Side-chain changes in a minibinder against an ArsR-type helix-turn-helix protein

The binder covers a patch of helices and an adjoining loop on a bacterial HTH arsR-type domain-containing protein. Alanine, methionine, proline, valine and leucine make much of this surface nonpolar, with charged side chains nearby.

Target sequence: MSAPRFDEVIHAPQRLRIVAMLAPVAGLDFGTVRDALEVSDSVLSKHLKVLEDAGYVKVQKTKRSGRTWTSASLTRAGRSAYEGHVAALRAIVDGAVETAAATE

Starting sequence of the 65-residue helical binder: DEIDEFIEELKRVFPPERAERFREALRRLRRRDPEAVRQIIAYLREKLRERDYAIVLLLMIAFAN

Predicted complex (target, then binder):
């Protein structure tokens, strides 16, 4: 079980959506993610690159009939980071109540 | 229809208009990737069973803003 850890890479609005979308599935096609986020190809590519550089997402390119198909999946590290981030968000809400009572 | 059944489960907990947007998103995804839809529904049913409503809502929003 992942310890709470707020993750600034994941917390960006579009990157949080991407990681959440990938959590329940083995992978999603680039077009599927782009269409759900309603962003341009370049905006999605930049976010996927940031997630890939962090080690959270694996971007796979496959050629079929001369065409390149791009898919994304969550790595084990990405899943752990996502779970830790969600736990951190819960702890912030709970900790704000607890901290007001116990900490200065 | 498995999507329709699941959406009715969601409406017991979440606002109907949010659930309806998710129905549309899942129907759109099913056209490209029916396996992904099956995986999403199974995952979310597990989270509902665990009463992890924050995760369920986050995923609904992620797929259908």
């Amino acid at each position: 079980m992942s310890a709470p850890r707020f993750d600034e890479v994941i917390h960006a609005p579009q990157r949080l959506r991407i990681v959440a979308m990938l959590a329940p599935v083995a992978g999603l096609d680039f077009g599927t993610v782009r269409d759900a986020l309603e962003v341009s190809d370049s905006v999605l590519s930049k976010h996927l690159k940031v997630l890939e550089d962090a080690g959270y997402v694996k971007v796979q390119k496959t050629k079929r009939s001369g065409r390149t198909w791009t898919s994304a999946s969550l790595t084990r590290a990405g899943r752990s980071a996502y779970e830790g981030h969600v736990a951190a968000l819960r702890a912030i809400v709970d900790g704000a109540v607890e901290t007001a009572a116990a900490t200065e | 229809d498995e999507i329709d059944e699941f959406i009715e489960e969601l409406k017991r907990v979440f606002p109907p208009e949010r659930a309806e947007r998710f129905r549309e998103a899942l129907r759109r995804l099913r056209r490209r990737d029916p396996e992904a839809v099956r995986q999403i529904i199974a995952y979310l049913r597990e989270k509902l069973r665990e009463r992890d409503y924050a995760i369920v809502l986050l995923l609904m929003i992620a797929f259908a803003n």

All structures and outcomes here are computed, and none has been measured. Each mutant is made from, and compared with, the working design, meaning the best one so far.

1. The change p.Gln39Glu leaves predicted affinity about the same. In binder helix 3, Gln39 rests against target Val25 and hydrogen-bonds to the backbone of target Ala26. Glutamate keeps only the packing, which suggests that the hydrogen bond matters little here. The working design retains Gln39.

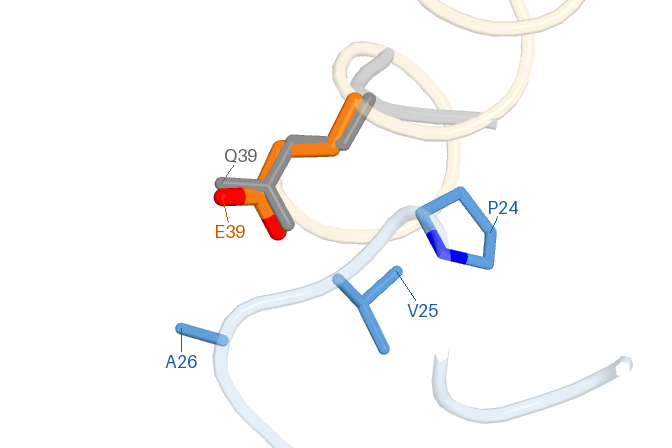
Binder p.Gln39Glu, with the old side chain gray, the new one orange, and target Pro24, Val25 and Ala26 blue. These views use one predicted model apiece and draw its polar contacts as dashes; the text counts only contacts that most of the models share.

2. Together, p.Ala62Asp and p.Asn65His are expected to reduce affinity sharply. In binder helix 4, Asp62 trades alanine's backbone hydrogen bond to target Arg17 for a salt bridge. The binder's terminal residue 65 shifts from target Arg17 to Glu38, and binder Leu58 loses target Leu16. Placing a carboxylate against target Met21 may cost more than the bridge repays, though neither change is isolated.

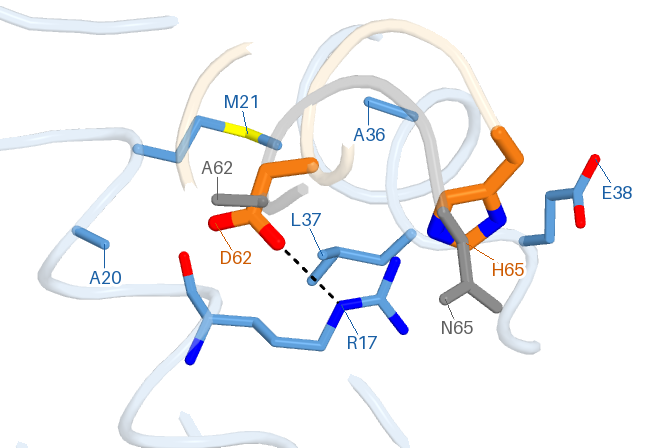
Binder p.Ala62Asp and p.Asn65His near target Arg17, Met21 and Glu38.

3. The mutant with p.Pro16Arg and p.Leu59Phe is a better predicted binder. Position 16, in binder helix 2, has no stable target contact before or after. In helix 4, Phe59 keeps leucine's packing against target Ala20 and Pro24 and also reaches Met21, while binder Phe63 loses target Leu28. The broader nonpolar contact may help, but so might Arg16, indirectly. Both changes are carried forward.

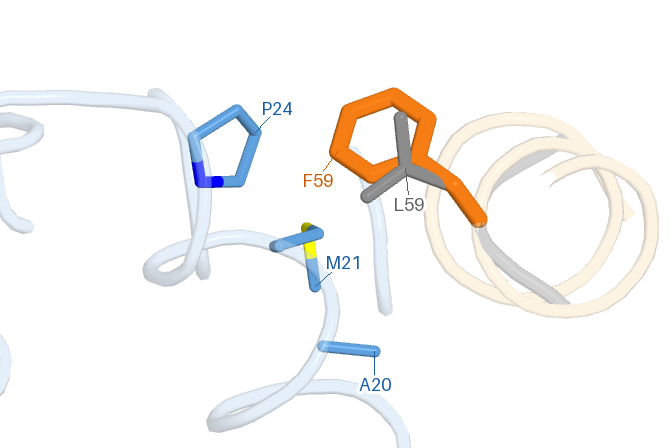
Binder p.Leu59Phe beside target Ala20, Met21 and Pro24.

4. With p.Arg32Thr and p.Gln39Trp, the design is far less likely to bind, by the model. Binder Arg32, in helix 2, forms a salt bridge with target Asp35 in the working design, and binder Gln39 meets target Val25 and Ala26. The mutant cannot be placed reliably, so lost charge pairing and crowding by tryptophan are only possible explanations.

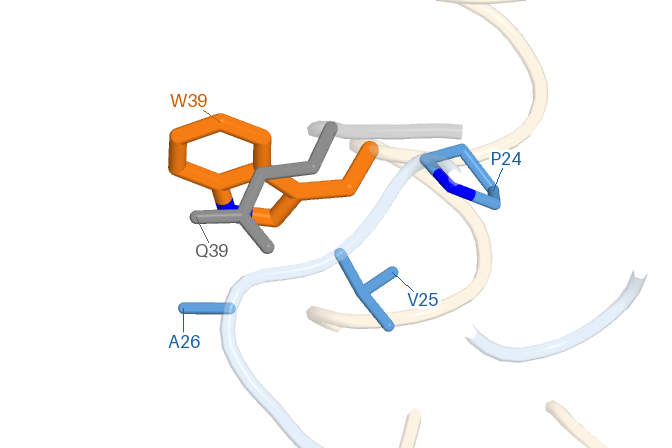
Binder p.Gln39Trp with target Pro24, Val25 and Ala26.

5. Combining p.Leu29Ala and p.Tyr43Arg gives a much poorer predicted binder. Binder residue 29 gives up a faint contact with target Thr32. Arg43, in binder helix 3, lies against target Pro24 as tyrosine does and adds a hydrogen bond to its backbone. However, binder Arg32 leaves target Asp35 and nears the like-charged Arg34, while binder Ile40 and Leu58 lose some packing. These disruptions plausibly outweigh the new bond.

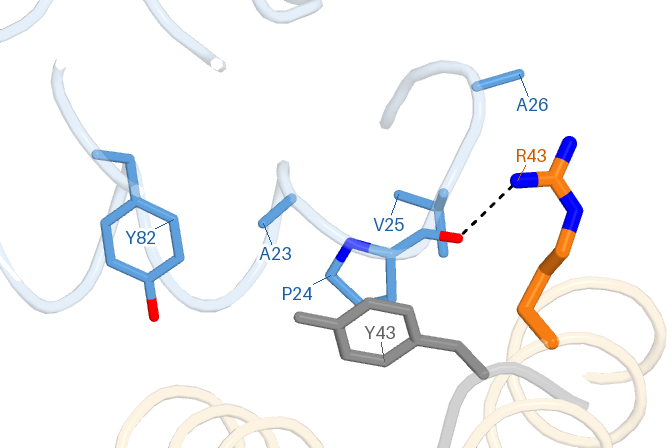
Binder p.Tyr43Arg near target Ala23, Pro24 and Tyr82.

6. A large drop in affinity is predicted for p.Tyr43Val with p.Phe63Arg. In the working design, binder Tyr43 covers target Pro24, and Phe63, in binder helix 4, covers target Met21 and Ala36. No dependable arrangement emerges for the mutant. Removing both rings and bringing a charge to a nonpolar patch may be responsible.

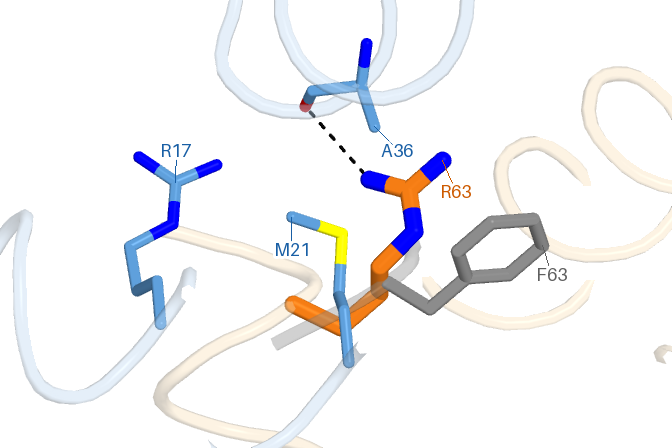
Binder p.Phe63Arg with target Arg17, Met21 and Ala36.

7. The pair p.Asp52Leu and p.Ala62Gly makes binding much less likely, by the model. Beforehand, binder loop residue Asp52 pairs with target Arg90, and binder Ala62 sits against target Arg17. The mutant's position on the target is uncertain. Leucine cannot form a salt bridge and glycine tends to loosen helices, so either could contribute.

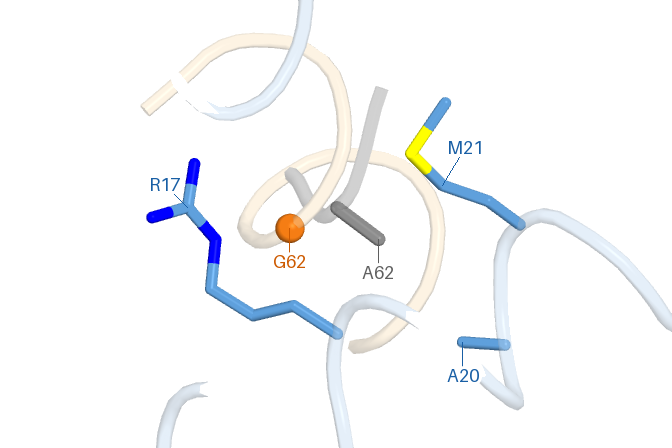
Binder p.Ala62Gly near target Arg17, Ala20 and Met21.

8. Introducing p.Tyr43Leu and p.Phe59Thr is expected to enhance affinity. Binder Leu43 keeps the contact with target Pro24, while Thr59 only grazes target Ala20 and Pro24 and no longer reaches Met21. Binder Ala62 gains target Ala20 and binder Phe63 regains target Leu28, but binder Leu58 loses target Leu16, Ala20 and Tyr82. A smaller residue 59 may let the end of helix 4 settle closer. Both changes enter the working design.

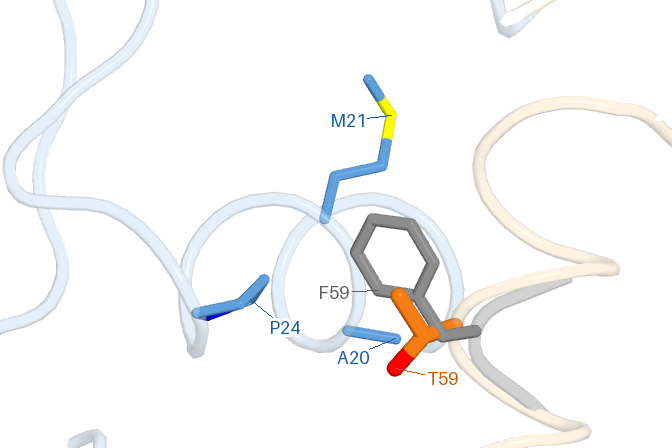
Binder p.Phe59Thr beside target Ala20, Met21 and Pro24.

9. The mutant carrying p.Gln39Phe and p.Phe63Tyr is a far poorer predicted binder. Binder Phe39 stays against target Val25 but loses the hydrogen bond to Ala26. Binder Tyr63 keeps the packing on target Met21 and Leu28 and adds a hydrogen bond to the Met21 backbone. These contacts do not readily explain so large a decline.

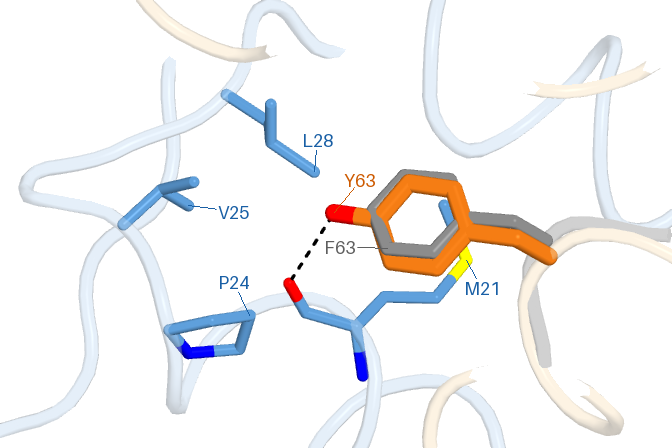
Binder p.Phe63Tyr among target Met21, Pro24, Val25 and Leu28.

10. On its own, p.Ile61Glu is expected to reduce affinity. Either side chain at this position in binder helix 4 merely brushes target Arg17, and glutamate forms no salt bridge with it. The contacts leave the result unexplained, though isoleucine may support the binder's own fold.

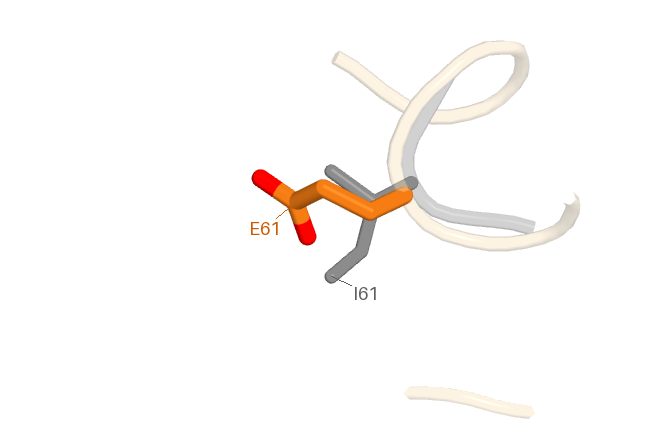
Binder p.Ile61Glu, with no target residue near enough to draw.

11. After p.Ile40Lys, the model finds binding far less likely. Ile40, in binder helix 3, nestles against target Pro24 and Val25, whereas the lysine mutant has no trustworthy placement. This nonpolar stretch of loop probably offers nothing to compensate for burying a charge.

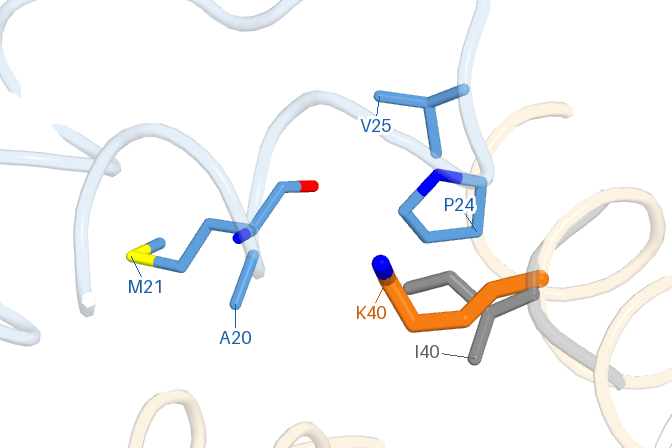
Binder p.Ile40Lys, overlaid on the working design's pose, near target Pro24 and Val25.

12. Pairing p.Gln39Glu with p.Phe63Tyr greatly reduces predicted affinity. The modelled complex is too uncertain to show whether binder residue 39 still meets target Val25, or binder residue 63 target Met21 and Leu28. Because Glu39 is tolerated in mutant 1, suspicion falls on the tyrosine hydroxyl, also present in mutant 9, although mutant 1 has a different background.

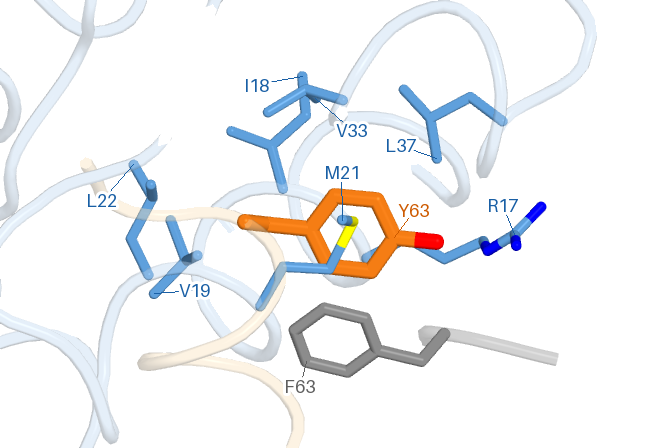
Binder p.Phe63Tyr, overlaid on the working design's pose, near target Arg17, Met21 and Leu22.

13. The reversion p.Leu43Tyr yields a better predicted binder. Leucine touches only target Pro24, whereas the broader ring spans Ala23 as well, and binder Lys47 gains a salt bridge with target Glu83. Tyr43 is carried forward. The working design now differs from mutant 3 only by Thr59, which points to threonine as the helpful change in mutant 8.

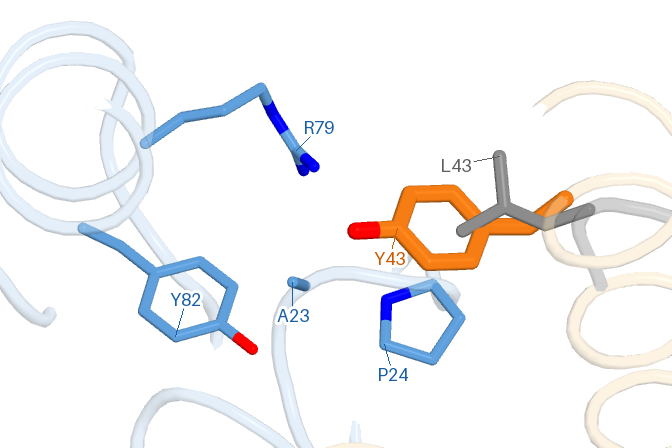
Binder p.Leu43Tyr with target Ala23, Pro24, Arg79 and Tyr82.

14. The change p.Ala62Trp is expected to reduce affinity severely. Like alanine, binder Trp62 contacts target Arg17 and Ala20, but the backbone hydrogen bond to Arg17 disappears and binder Phe63 loses target Leu28. The bulky ring probably props this end of the helix away from the target.

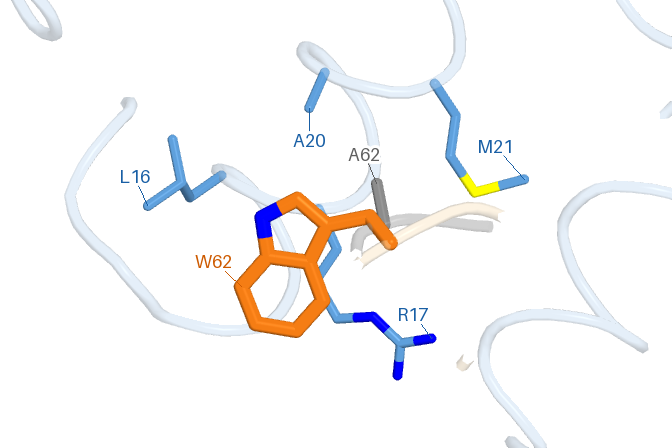
Binder p.Ala62Trp beside target Leu16, Arg17, Ala20 and Met21.

15. With p.Ala62Tyr, the design is a poorer predicted binder. Binder Tyr62 preserves alanine's contacts with target Arg17 and Ala20 and adds Leu16. The surviving backbone hydrogen bond may explain why it fares less badly than tryptophan, but the site still appears to suit a small side chain.

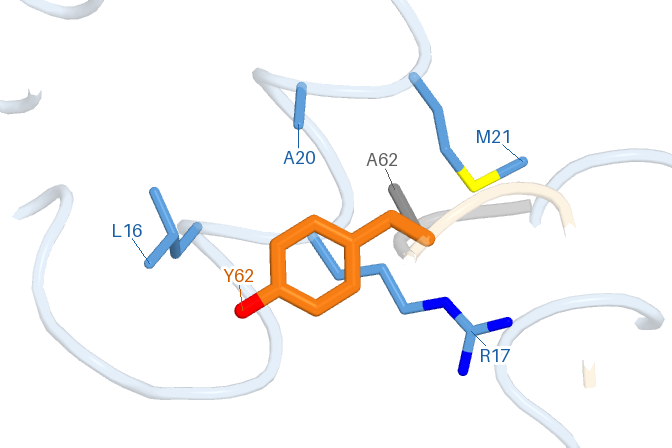
Binder p.Ala62Tyr beside target Leu16, Arg17, Ala20 and Met21.

16. Predicted affinity falls steeply with p.Gln39Phe and p.Phe63Ile. Binder Phe39 again keeps target Val25 without bonding to Ala26. Binder Ile63 only skims target Arg17, Met21 and Ala36, giving up the ring's packing against Met21 and Leu28, and binder Lys47 loses its salt bridge. Isoleucine may lack the necessary reach, though Phe39 could share the blame.

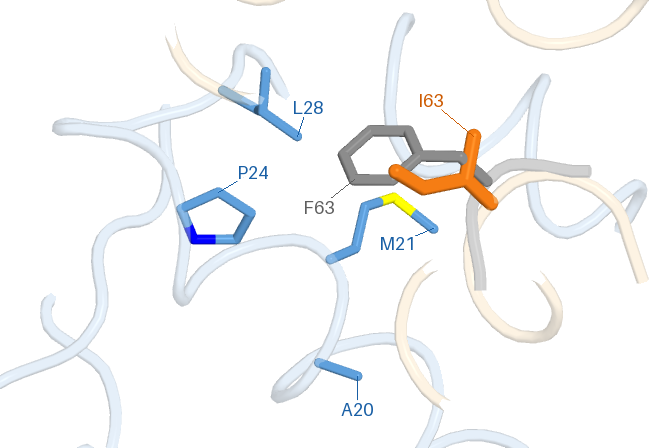
Binder p.Phe63Ile near target Ala20, Met21, Pro24 and Leu28.

17. The combination of p.Leu58Tyr and p.Phe63Val is much less likely to bind, by the model. In binder helix 4, Tyr58 adds target Leu89 to leucine's contact with Val86. Binder Val63 loses target Leu28 and scarcely reaches Met21. The lost packing is a plausible cause, but the tyrosine's effect cannot be separated from it.

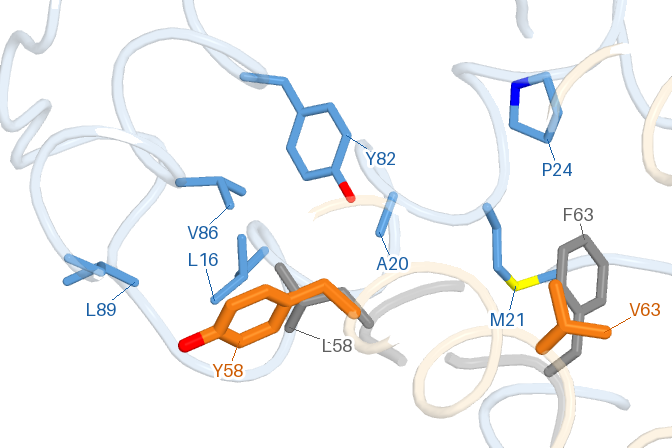
Binder p.Leu58Tyr and p.Phe63Val with target Met21, Tyr82, Val86 and Leu89.

The best design overall is mutant 13, which differs from the start by p.Pro16Arg and p.Leu59Thr. It is a far better predicted binder than the starting design, and its interface is modelled with confidence.

Final sequence: DEIDEFIEELKRVFPRERAERFREALRRLRRRDPEAVRQIIAYLREKLRERDYAIVLLTMIAFAN

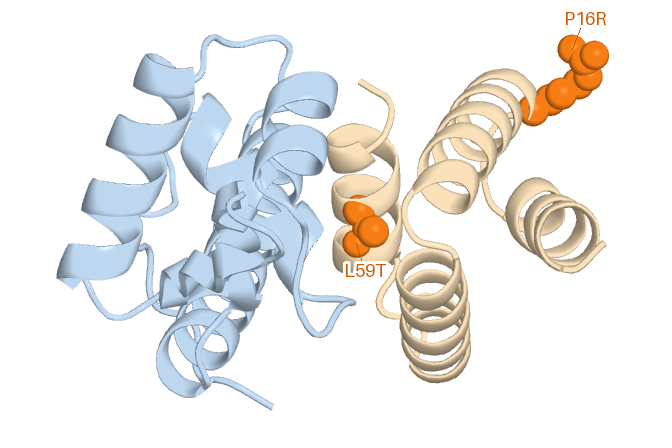
The final complex, with the target pale blue, the binder pale orange and side chains that differ from the start as orange spheres.

The predictions favor a binder that covers the target's nonpolar helix and loop with an aliphatic Ile40 on target Pro24 and Val25, an aromatic Tyr43 on target Ala23 and Pro24, and Phe63 on target Met21 and Leu28. Every replacement of Phe63 fares badly, though always alongside another change. Small side chains are preferred at binder positions 59 and 62: threonine at the first, and at the second alanine, whose backbone bonds to target Arg17.

Around this center, the favored design sets binder Ile55 and Leu58 against target Val86, and binder Gln39 against target Val25 and Ala26. It also pairs binder Arg32, Lys47 and Asp52 with target Asp35, Glu83 and Arg90, respectively, although none of these salt bridges is tested alone. The predictions argue against lysine at binder position 40, glutamate at 61 and large rings at 62, and against assuming that an added contact makes a better design.